# Three helices and a loop: reshaping a minibinder against a DUF427 domain

The target is a bacterial DUF427 domain-containing protein, and the face that the binder covers is a mixed one. It combines a loop bearing a phenylalanine and a tyrosine, a greasy patch of alanines and tryptophans on strands, and a charged stretch with glutamates, a histidine and a lysine. Every binding effect described here is a computer's prediction, and so is every structure; nothing was measured.

Target sequence: MSMRPPAQPPGPGQESVWDYPRPPRLEPFDGTITVELGGTVIASTDRGWRVLETSHPPTYYLPREAFAPGALRDAPGSSWCEWKGQARYYDLVTEARTAPQAAWTYPAPTRGFESIAGAIAVMAGQVDRCTVNGETVEPQPGGFYGGWITSWIVGPFKGVPGSMGW

Starting binder, 85 residues: NRREERLEAALDEEWEEFNQELRERGEPSPMEREKMRFLLDGMFDLIDNNPIPSREFQLEFARLLADELGLPEGAREVREERVRR

Backbone model:
């Protein structure tokens, strides 16, 4: 039942998510990433990572140190990813607002993903605003996936109606 | 690749068991192997790309997959029971 929509070729400076690999690849990312919650910037870095997989916009990981003191609070639950190991979750916390279970980490990732050990990914739809290189991120459609859409990333993106077989 | 191998192994374990449960309920149509593959692959993809899964979240996603396949109610019930495990 696997279907692949016709991918549009990317223009100059763009990336197509349909050129991303499956299984996923981890790569460093040197751009500037911010996370905002409760009217404040709770995380900022110019050194992070992104995970790329066919049909998905990139999932960004920030170093733990990029988060303001007190912004990460342990949250219950875990899951297991064959590639990245066991996930742990965080609430994101500010004085004005808490975003429950809005972030995750892999404390001990498996083969090929060791460099994101302890790094933090954020569900953009659960916070006020995420940016990459100053551009506001659009959350991946559908509410189930954690990819971040920016103007240089072209779809179609998994998460739209009818996309579950992509 | 290793994801494909894991998916095939899970399918080999799950498909016959699922159909046994359908037969025990008196369901008229077996689950097709390709549909079972779609269900399992969807769950692996979810976990790979959003590891924040409460049981309730996983059930909601499983229902979305079942909707896309047009599964009959009996097959949906067996699927949901197995996801809760």
């Amino acid at each position: 039942m696997s279907m692949r929509p016709p991918a549009q070729p990317p223009g100059p400076g763009q990336e197509s998510v349909w050129d991303y690999p499956r299984p996923p690849r981890l790569e460093p990312f040197d751009g500037t990433i911010t996370v905002e919650l409760g009217g404040t910037v709770i995380a900022s870095t110019d050194r992070g990572w992104r995970v790329l997989e066919t049909s998905h916009p990139p999932t960004y990981y920030l170093p733990r140190e990029a988060f303001a003191p007190g912004a990460l609070r342990d949250a219950p639950g875990s899951s297991w990813c064959e590639w990245k190991g066991q996930a742990r979750y965080y609430d994101l916390v500010t004085e004005a607002r808490t975003a429950p279970q809005a972030a995750w980490t892999y404390p001990a990732p498996t083969r090929g993903f060791e460099s994101i050990a302890g790094a933090i990914a954020v569900m953009a739809g659960q916070v006020d605003r995420c940016t990459v290189n100053g551009e506001t991120v659009e959350p991946q459609p559908g509410g189930f996936y954690g990819g971040w859409i920016t103007s240089w990333i072209v779809g179609p993106f998994k998460g739209v109606p009818g996309s579950m077989g992509w | 690749n290793r994801r494909e191998e894991r998916l095939e192994a899970a399918l080999d374990e799950e498909w016959e068991e699922f159909n046994q449960e359908l037969r025990e309920r008196g369901e008229p149509s077996p689950m097709e192997r390709e549909k079972m593959r779609f269900l399992l692959d969807g769950m692996f993809d979810l976990i790979d790309n959003n590891p924040i899964p409460s049981r309730e979240f996983q059930l909601e996603f499983a229902r979305l997959l079942a909707d896309e396949l047009g599964l009959p109610e009996g097959a949906r019930e067996v699927r949901e029971e197995r996801v809760r495990r």

The starting binder met this surface with three helices and a loop. On its first helix, Arg3 and Arg6 formed salt bridges with the target's Glu53 and Glu82. On the second, Asp45 paired with the target's Lys158. The binder's loop residues Pro51 and Ile52 packed on the target's Trp104, and its third helix laid Phe57, Phe61 and Leu64 against the target's Phe144. This design was the first reference, and each step changed whichever design was the reference at the time.

## p.Asn49Glu, p.Ile52Gly and p.Phe57Arg

It would seem that p.Asn49Glu, p.Ile52Gly and p.Phe57Arg together leave predicted affinity for the target far lower, so the reference stayed as it was. In it, Asn49 on the second helix hydrogen-bonded with the target's Glu53 and His56. Ile52, in the loop, packed on the target's Tyr89, Gln101 and Trp104, and Phe57 on the third helix packed on its Phe144. The variant gave no reliable pose, so no new contacts can be read. One plausible reason is lost greasy contact, since glycine has no side chain and arginine is charged, but the three changes cannot be separated.

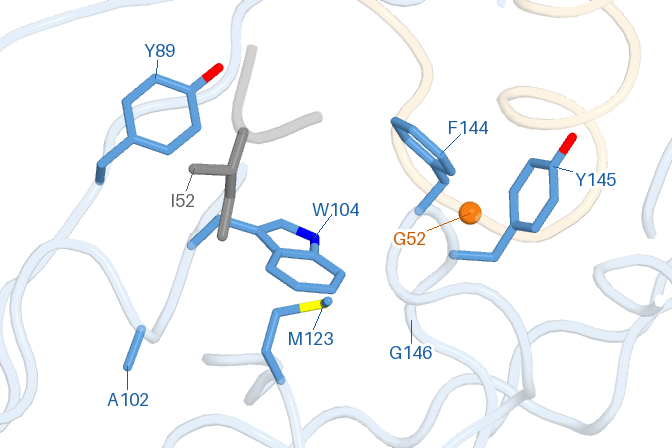
p.Ile52Gly, with the old side chain in gray, the new residue in orange and target residues including Tyr89, Ala102, Trp104 and Phe144 in blue, the variant laid onto the earlier design's pose. In every panel, a dashed line is a polar contact in that particular model; the discussion ignores those that don't recur across predictions.

## p.Asn49His, p.Phe57Leu and p.Leu64Glu

Evaluated p.Asn49His, p.Phe57Leu and p.Leu64Glu as a set. This binder is predicted to bind more strongly than the reference, and all three substitutions were carried forward. His49 kept the hydrogen bond to the target's Glu53 and the packing on His56 and Tyr145, though not the hydrogen bond to His56. Leu57 and Glu64, both on the third helix, still packed on the target's Phe144. Meanwhile the first helix loosened: Arg2 no longer packed on the target's Trp83, and Arg3 lost its salt bridge with Glu53. These contacts do not explain the gain, or show which substitution brought it.

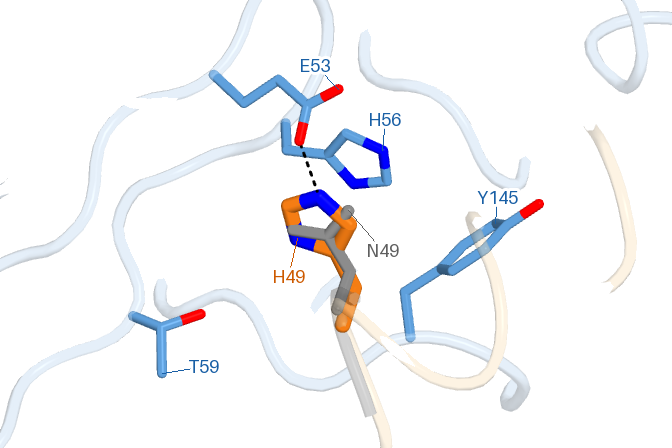
p.Asn49His beside the target's Glu53, His56, Thr59 and Tyr145.

## p.Arg3Ala and p.Leu46His

Summary for p.Arg3Ala with p.Leu46His: a large predicted setback, and neither was kept. Leu46, on the binder's second helix, had packed on the target's Phe144 and Tyr145. Arg3, on the first helix, by now made only slight contact with the target's Trp80 and Glu82. With both changed, the model no longer settled on a binding pose. Histidine is more polar than leucine and may be a poorer partner for that aromatic pair, but the loss of Arg3 could also have counted.

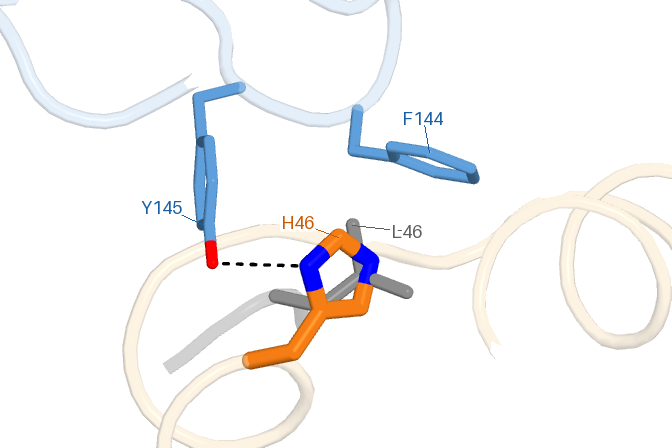
p.Leu46His beside the target's Phe144 and Tyr145.

## p.Asp45Gly, p.Leu57Gln and p.Phe61Ala

Note re p.Asp45Gly, p.Leu57Gln and p.Phe61Ala: together they are predicted to weaken affinity for the target by a wide margin, and the reference did not change. Asp45, on the second helix, had formed a salt bridge with the target's Lys158 and a hydrogen bond with His56, despite lying near the like-charged Glu53. On the third helix, Leu57 packed on the target's Phe144, while Phe61 packed on Phe144, Tyr145 and Met164. No dependable pose remained. The set probably gave up too much charge and greasy bulk at once.

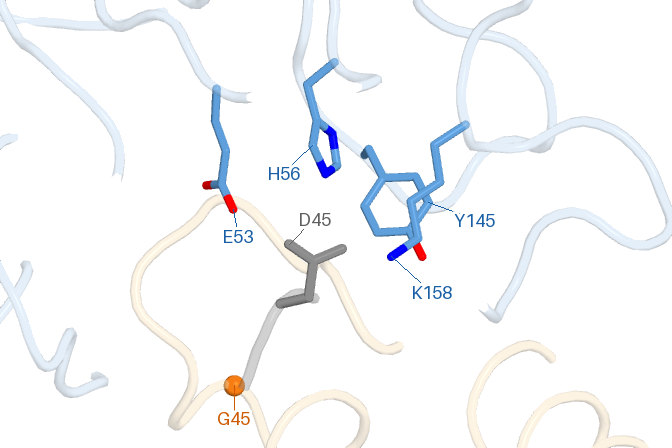
p.Asp45Gly beside the target's Glu53, His56, Tyr145 and Lys158, with the variant laid onto the earlier design's pose.

## p.Phe61Trp and p.Glu64Arg

It seems that the p.Phe61Trp, p.Glu64Arg variant binds the target less strongly than the reference, by prediction, so both were dropped. Here the pose survived and the contacts can be compared. Trp61 still packed on the target's Phe144 and Met164 but lost Tyr145. Arg64 packed on the same phenylalanine and methionine, and its side chain gained a hydrogen bond to the backbone of the target's Gly159. Elsewhere, the binder's Phe38 lost its packing on Met164. Perhaps the larger tryptophan fits less well than phenylalanine, and the new hydrogen bond did not make up for it.

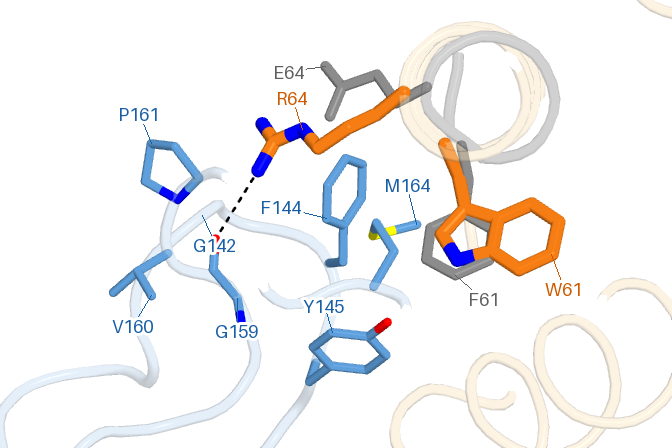
p.Phe61Trp and p.Glu64Arg beside target residues including Phe144, Tyr145, Gly159 and Met164.

## p.Asp45Ile and p.Phe61Tyr

Given p.Asp45Ile and p.Phe61Tyr, the variant is expected to fall far short of the reference in binding the target. The reference was kept, with Asp45 bridging to the target's Lys158 and Phe61 packing on Phe144, Tyr145 and Met164. The variant's pose could not be trusted. Isoleucine has no charge to offer the lysine, which may be the main cost, although tyrosine also brings a polar group to a greasy contact.

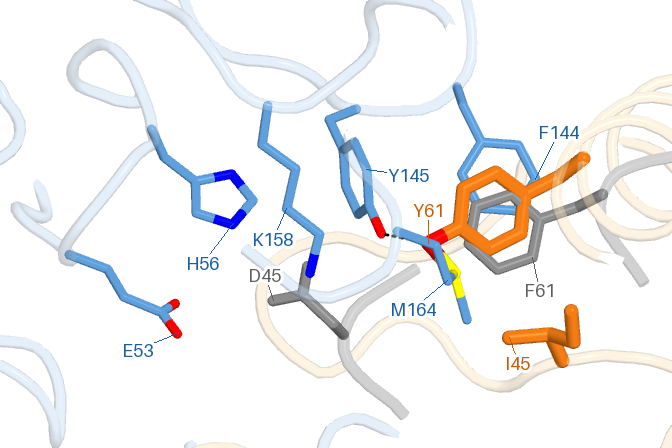
p.Asp45Ile and p.Phe61Tyr beside target residues including Glu53, Phe144, Tyr145 and Lys158.

## p.Arg2His and p.Phe61Trp

It would seem that p.Arg2His with p.Phe61Trp leaves predicted affinity for the target much lower, and the reference stood. Arg2, on the first helix, had no steady contact with the target at this point, whereas Phe61 packed on the target's Phe144, Tyr145 and Met164. That draws suspicion to the bulkier tryptophan. Yet Trp61 had kept its pose beside Arg64, and here the pose was lost, so histidine at position 2 is not cleared.

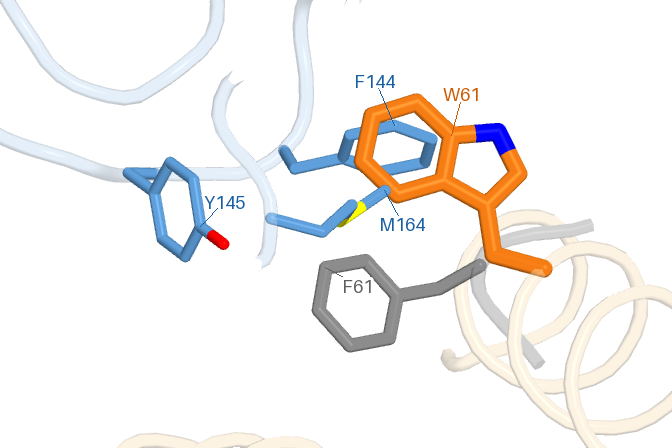
p.Phe61Trp beside the target's Phe144, Tyr145 and Met164, with the variant laid onto the earlier design's pose.

## p.His49Lys, p.Ile52Asn and p.Glu68Leu

Evaluated p.His49Lys, p.Ile52Asn and p.Glu68Leu. This binder is predicted to bind far more weakly than the reference, which was retained. His49 had hydrogen-bonded to the target's Glu53, and Ile52 had packed on Tyr89, Ala102 and Trp104. Glu68, on the third helix, packed on the target's Gly162 and Met164, and its side chain hydrogen-bonded to the backbone of Met164. None of this could be traced in the variant. Lysine's charge should suit Glu53, so the trouble may lie more with polar asparagine facing a greasy patch.

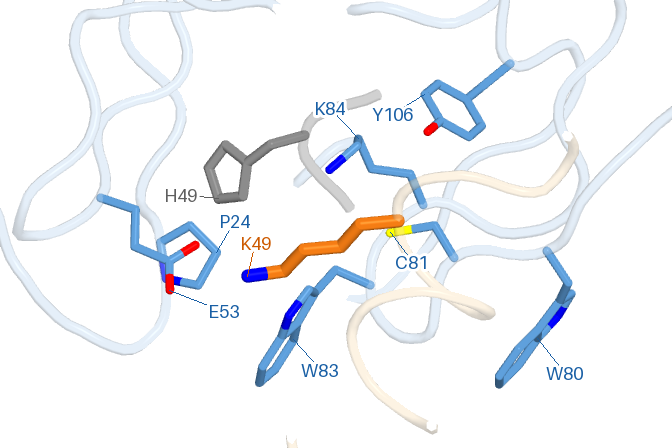
p.His49Lys with target residues including Glu53, Trp80, Trp83 and Lys84, the variant laid onto the earlier design's pose.

## p.His49Gln and p.Pro51Met

Summary for p.His49Gln with p.Pro51Met: a predicted setback, and both were set aside. Pro51 sits in the loop after the second helix. Its backbone had hydrogen-bonded to the target's Ser79 and Tyr89, and its ring had packed on Ala87, Trp104 and Tyr106. The variant's placement was too uncertain to show what replaced these contacts. Methionine is more flexible than proline and may hold the loop less firmly, though His49, with its hydrogen bond to Glu53, was lost as well.

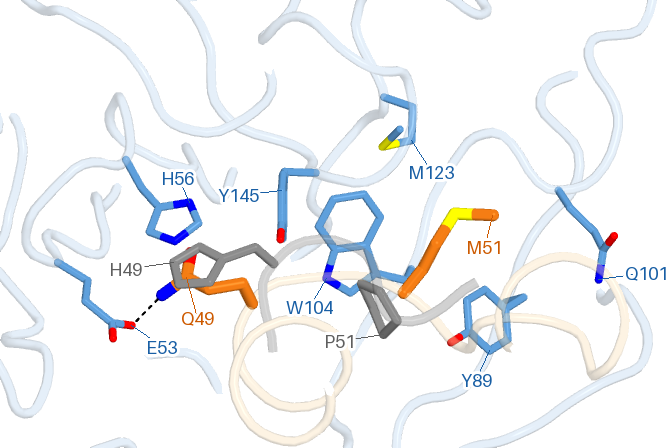
p.His49Gln and p.Pro51Met beside target residues including Glu53, His56, Tyr89 and Trp104.

## p.Glu34Phe, p.Ile47Leu and p.Asp48Pro

Note re p.Glu34Phe, p.Ile47Leu and p.Asp48Pro: the trio is predicted to weaken affinity for the target greatly, and the reference held. All three positions lie on the second helix, and all had only slight contacts: Glu34 with the target's Met1, Ile47 with Ser79, Trp80 and Tyr106, and Asp48 with residues from Cys81 to Lys84. Such light contacts do not account for a collapse of the whole pose. Proline tends to disrupt helices, so Pro48 may have disturbed the helix that carries Asp45, Leu46 and His49.

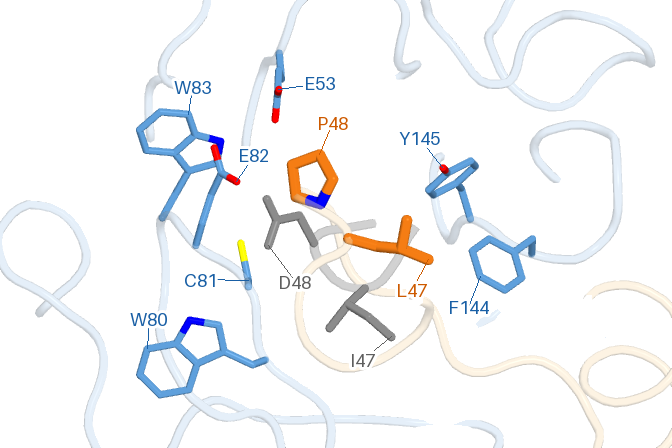
p.Ile47Leu and p.Asp48Pro beside target residues including Glu53, Trp80, Glu82 and Trp83.

## p.Leu46Glu and p.Pro51Ile

It seems that the p.Leu46Glu, p.Pro51Ile variant binds the target much less strongly than the reference, as modelled, and neither change was adopted. Leu46 had packed on the target's Phe144 and Tyr145, and Pro51 had joined the loop to Ser79 and Tyr89 through its backbone. No credible pose came back. A charged glutamate is likely to sit poorly against two aromatic residues, but isoleucine in place of proline may have done harm too.

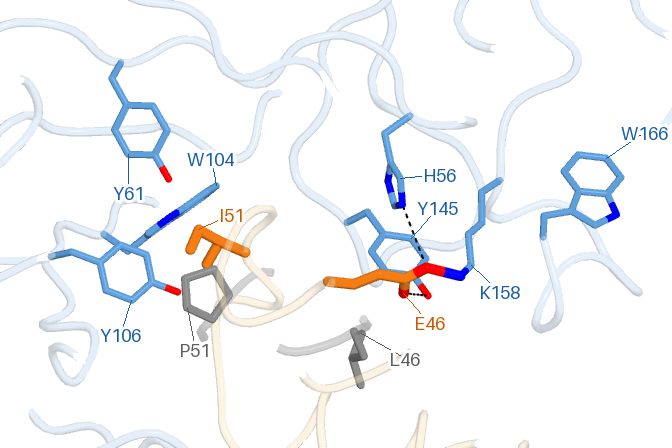
p.Leu46Glu and p.Pro51Ile beside target residues including His56, Trp104, Tyr145 and Lys158.

## p.Phe38Asn and p.Ile47Val

Given p.Phe38Asn and p.Ile47Val, the variant is expected to surpass the reference by a wide margin in binding the target, and both were carried forward. Phe38, on the second helix, had packed on the target's Met164 and Gly165; Asn38 made no steady contact. Val47 grazed the same three target residues as isoleucine had. The visible gains were on the first helix, where Arg2 now packed on the target's Trp83 and its side chain hydrogen-bonded to Thr110 and to the backbone of Glu82. That firmer arginine may explain part of the gain, but the contacts do not show how either substitution produced it.

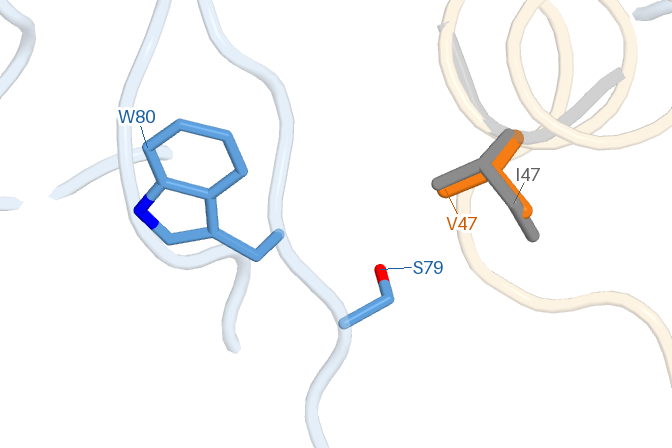
p.Ile47Val beside the target's Ser79 and Trp80.

## p.His49Gln and p.Leu65Gln

It would seem that p.His49Gln with p.Leu65Gln leaves predicted affinity for the target far lower, so the reference was unchanged. His49 had its hydrogen bond to the target's Glu53 and packed on His56 and Tyr145. Leu65, on the third helix, packed on Met164. The variant had no trustworthy pose. Glutamine can hydrogen-bond too, so the contacts do not fully explain the loss. Gln49 had also failed beside Met51, but neither step isolates it.

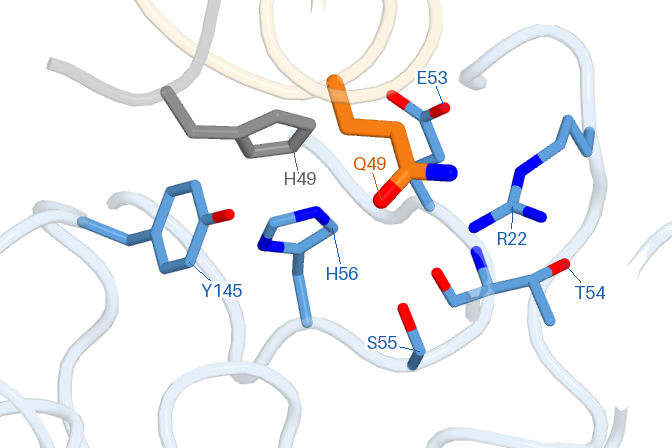
p.His49Gln beside target residues including Arg22, Glu53, His56 and Tyr145, with the variant laid onto the earlier design's pose.

## p.Val47Leu and p.Glu64Trp

Evaluated p.Val47Leu and p.Glu64Trp. This binder is predicted to bind far more weakly than the reference, and neither was kept. Val47 only grazed the target's strand residues, while Glu64 packed on Phe144 and Met164. With the pair in place, the modelled interface dissolved. Tryptophan's bulk may be too much for position 64, though Leu47 had also been part of an earlier losing set.

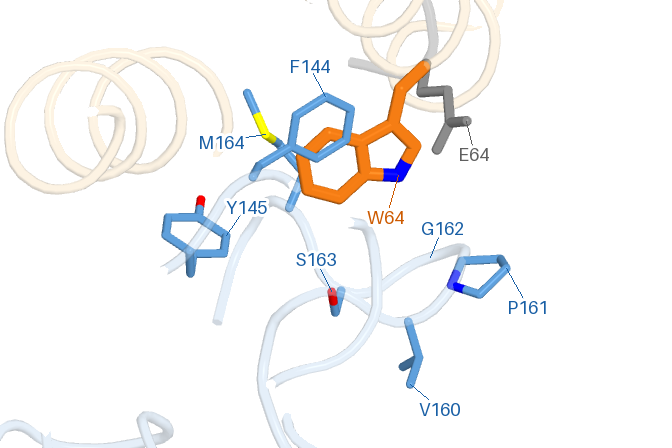
p.Glu64Trp beside target residues including Phe144, Tyr145, Pro161 and Met164.

## p.Asp48Trp, p.Ile52Trp and p.Leu57Val

Summary for p.Asp48Trp, p.Ile52Trp and p.Leu57Val: a large predicted setback that left the reference in place. Asp48 lay near the target's like-charged Glu82, so its removal might have seemed harmless. Ile52 packed along the target's Tyr89, Gln101, Ala102, Ala103 and Trp104, and Leu57 packed on Phe144. The variant's pose was not reliable. Two tryptophans may simply be too large for a surface that was already well matched.

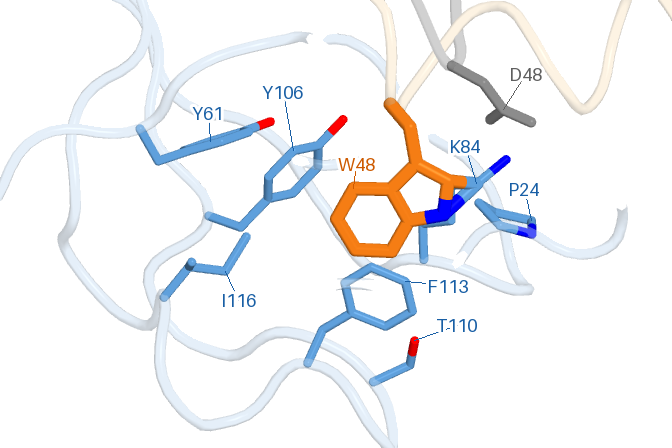
p.Asp48Trp beside target residues including Lys84, Tyr106, Thr110 and Phe113.

## p.Asp48Thr, p.Pro51Thr and p.Glu64Lys

Note re p.Asp48Thr, p.Pro51Thr and p.Glu64Lys: in combination they are predicted to weaken affinity for the target severely, and the reference remained. Threonine at 48 removes a negative charge near the target's Glu82, yet any relief was not enough. Pro51 had again been holding Ser79 and Tyr89 through its backbone, and Glu64 had packed on Phe144 and Met164. The binding pose was lost. Threonine lacks proline's stiffening ring, which may matter in this loop.

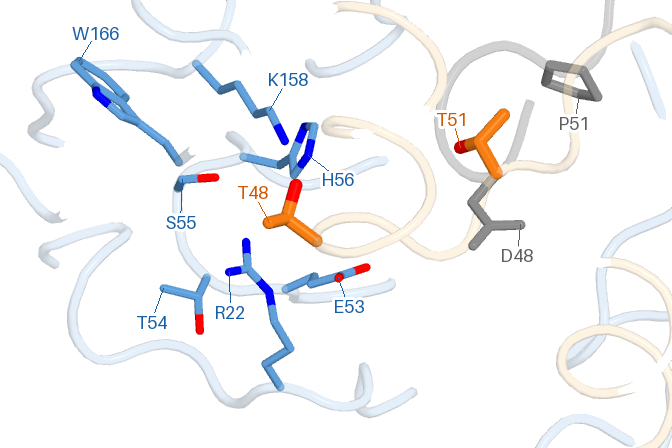
p.Asp48Thr and p.Pro51Thr with target residues including Arg22, Glu53, His56 and Lys158, the variant laid onto the earlier design's pose.

## p.Arg6Glu, p.His49Glu and p.Ile52Gly

It seems that the p.Arg6Glu, p.His49Glu, p.Ile52Gly variant binds the target far less strongly than the reference, again by prediction, and the set was rejected. Arg6, on the first helix, had formed a salt bridge with the target's Glu82 and packed on Trp80. His49 had hydrogen-bonded to Glu53, and Ile52 had covered the greasy strand patch. The variant could not be placed with confidence. New glutamates near the target's Glu82 and Glu53 would be expected to repel them, while glycine gives up packing.

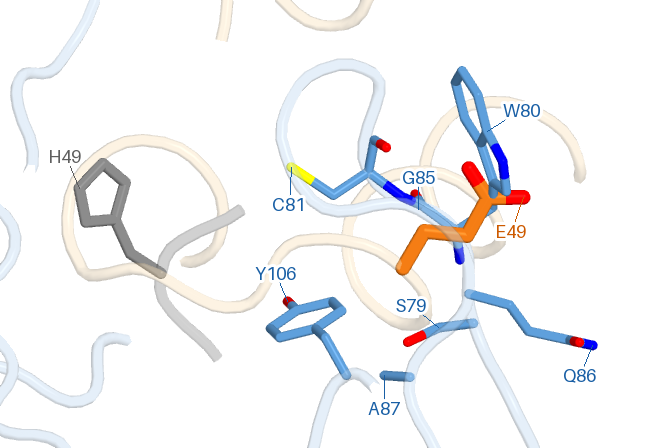
p.His49Glu with target residues including Ser79, Trp80, Cys81 and Tyr106, the variant laid onto the earlier design's pose.

## p.Asn38Phe and p.Leu65Gln

Given p.Asn38Phe and p.Leu65Gln, the variant is expected to surpass the reference in binding the target, and both were carried forward. Phe38 regained its packing on the target's Met164 and Gly165, and Gln65 still packed on Met164 as leucine had. There were small losses: Ile52 no longer packed on Ala102, and Glu68 lost a hydrogen bond to the backbone of Gly162. The recovered greasy contact at 38 is a reasonable source of the gain, though Gln65 may have contributed.

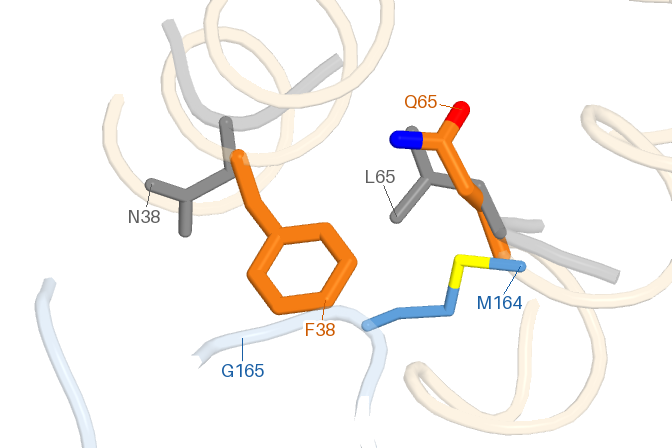
p.Asn38Phe and p.Leu65Gln beside the target's Met164 and Gly165.

## The best design

The design from that step is the best overall, and it is predicted to bind far more strongly than the starting binder. It carries p.Ile47Val, p.Asn49His, p.Phe57Leu, p.Leu64Glu and p.Leu65Gln, with the original Phe38 restored.

Final binder sequence: NRREERLEAALDEEWEEFNQELRERGEPSPMEREKMRFLLDGMFDLVDHNPIPSRELQLEFAREQADELGLPEGAREVREERVRR

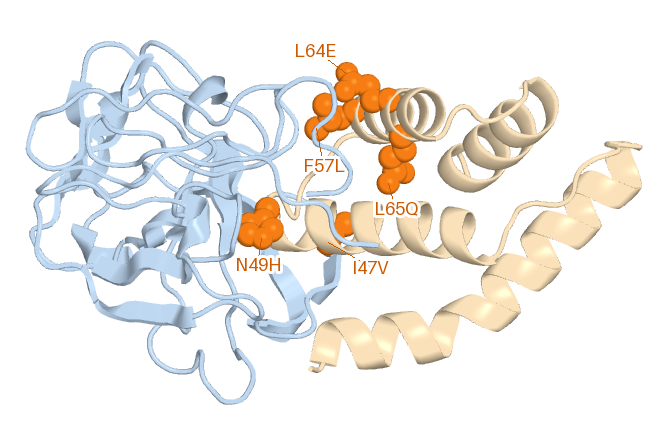
The whole final complex, with the target in pale blue, the binder in pale orange and the side chains that differ from the start as orange spheres.

## What this target wants from a binder

The predictions favor a rigid, greasy loop against the target's strands. Proline at 51 and isoleucine at 52 served every reference. Methionine, isoleucine and threonine at 51, and glycine, asparagine and tryptophan at 52, appeared only in losing sets.

Around the target's Phe144, Tyr145 and Met164, they favor leucine at 46, phenylalanine at 61, and phenylalanine or leucine at 57. Polar or charged replacements at these positions always lost, as did tryptophan at 61 and valine at 57. Position 64 is more forgiving: leucine and glutamate both served, while arginine, lysine and tryptophan came with losses. Position 65 accepted glutamine, and 38 remains ambiguous, since both asparagine and phenylalanine arrived with gains.

Charge should complement the target. An aspartate at 45 suits Lys158, and arginines at 3 and 6 suit Glu53 and Glu82. Histidine or asparagine worked at 49, whereas glutamate, glutamine and lysine did not. On the second helix, it seems wise to avoid proline at 48 and to prefer valine or isoleucine over leucine at 47.

Most of these substitutions were tried in company, so each lesson is a lean and not a proof. The clearest warnings are those that recurred with different partners, above all at 51, 52 and 61.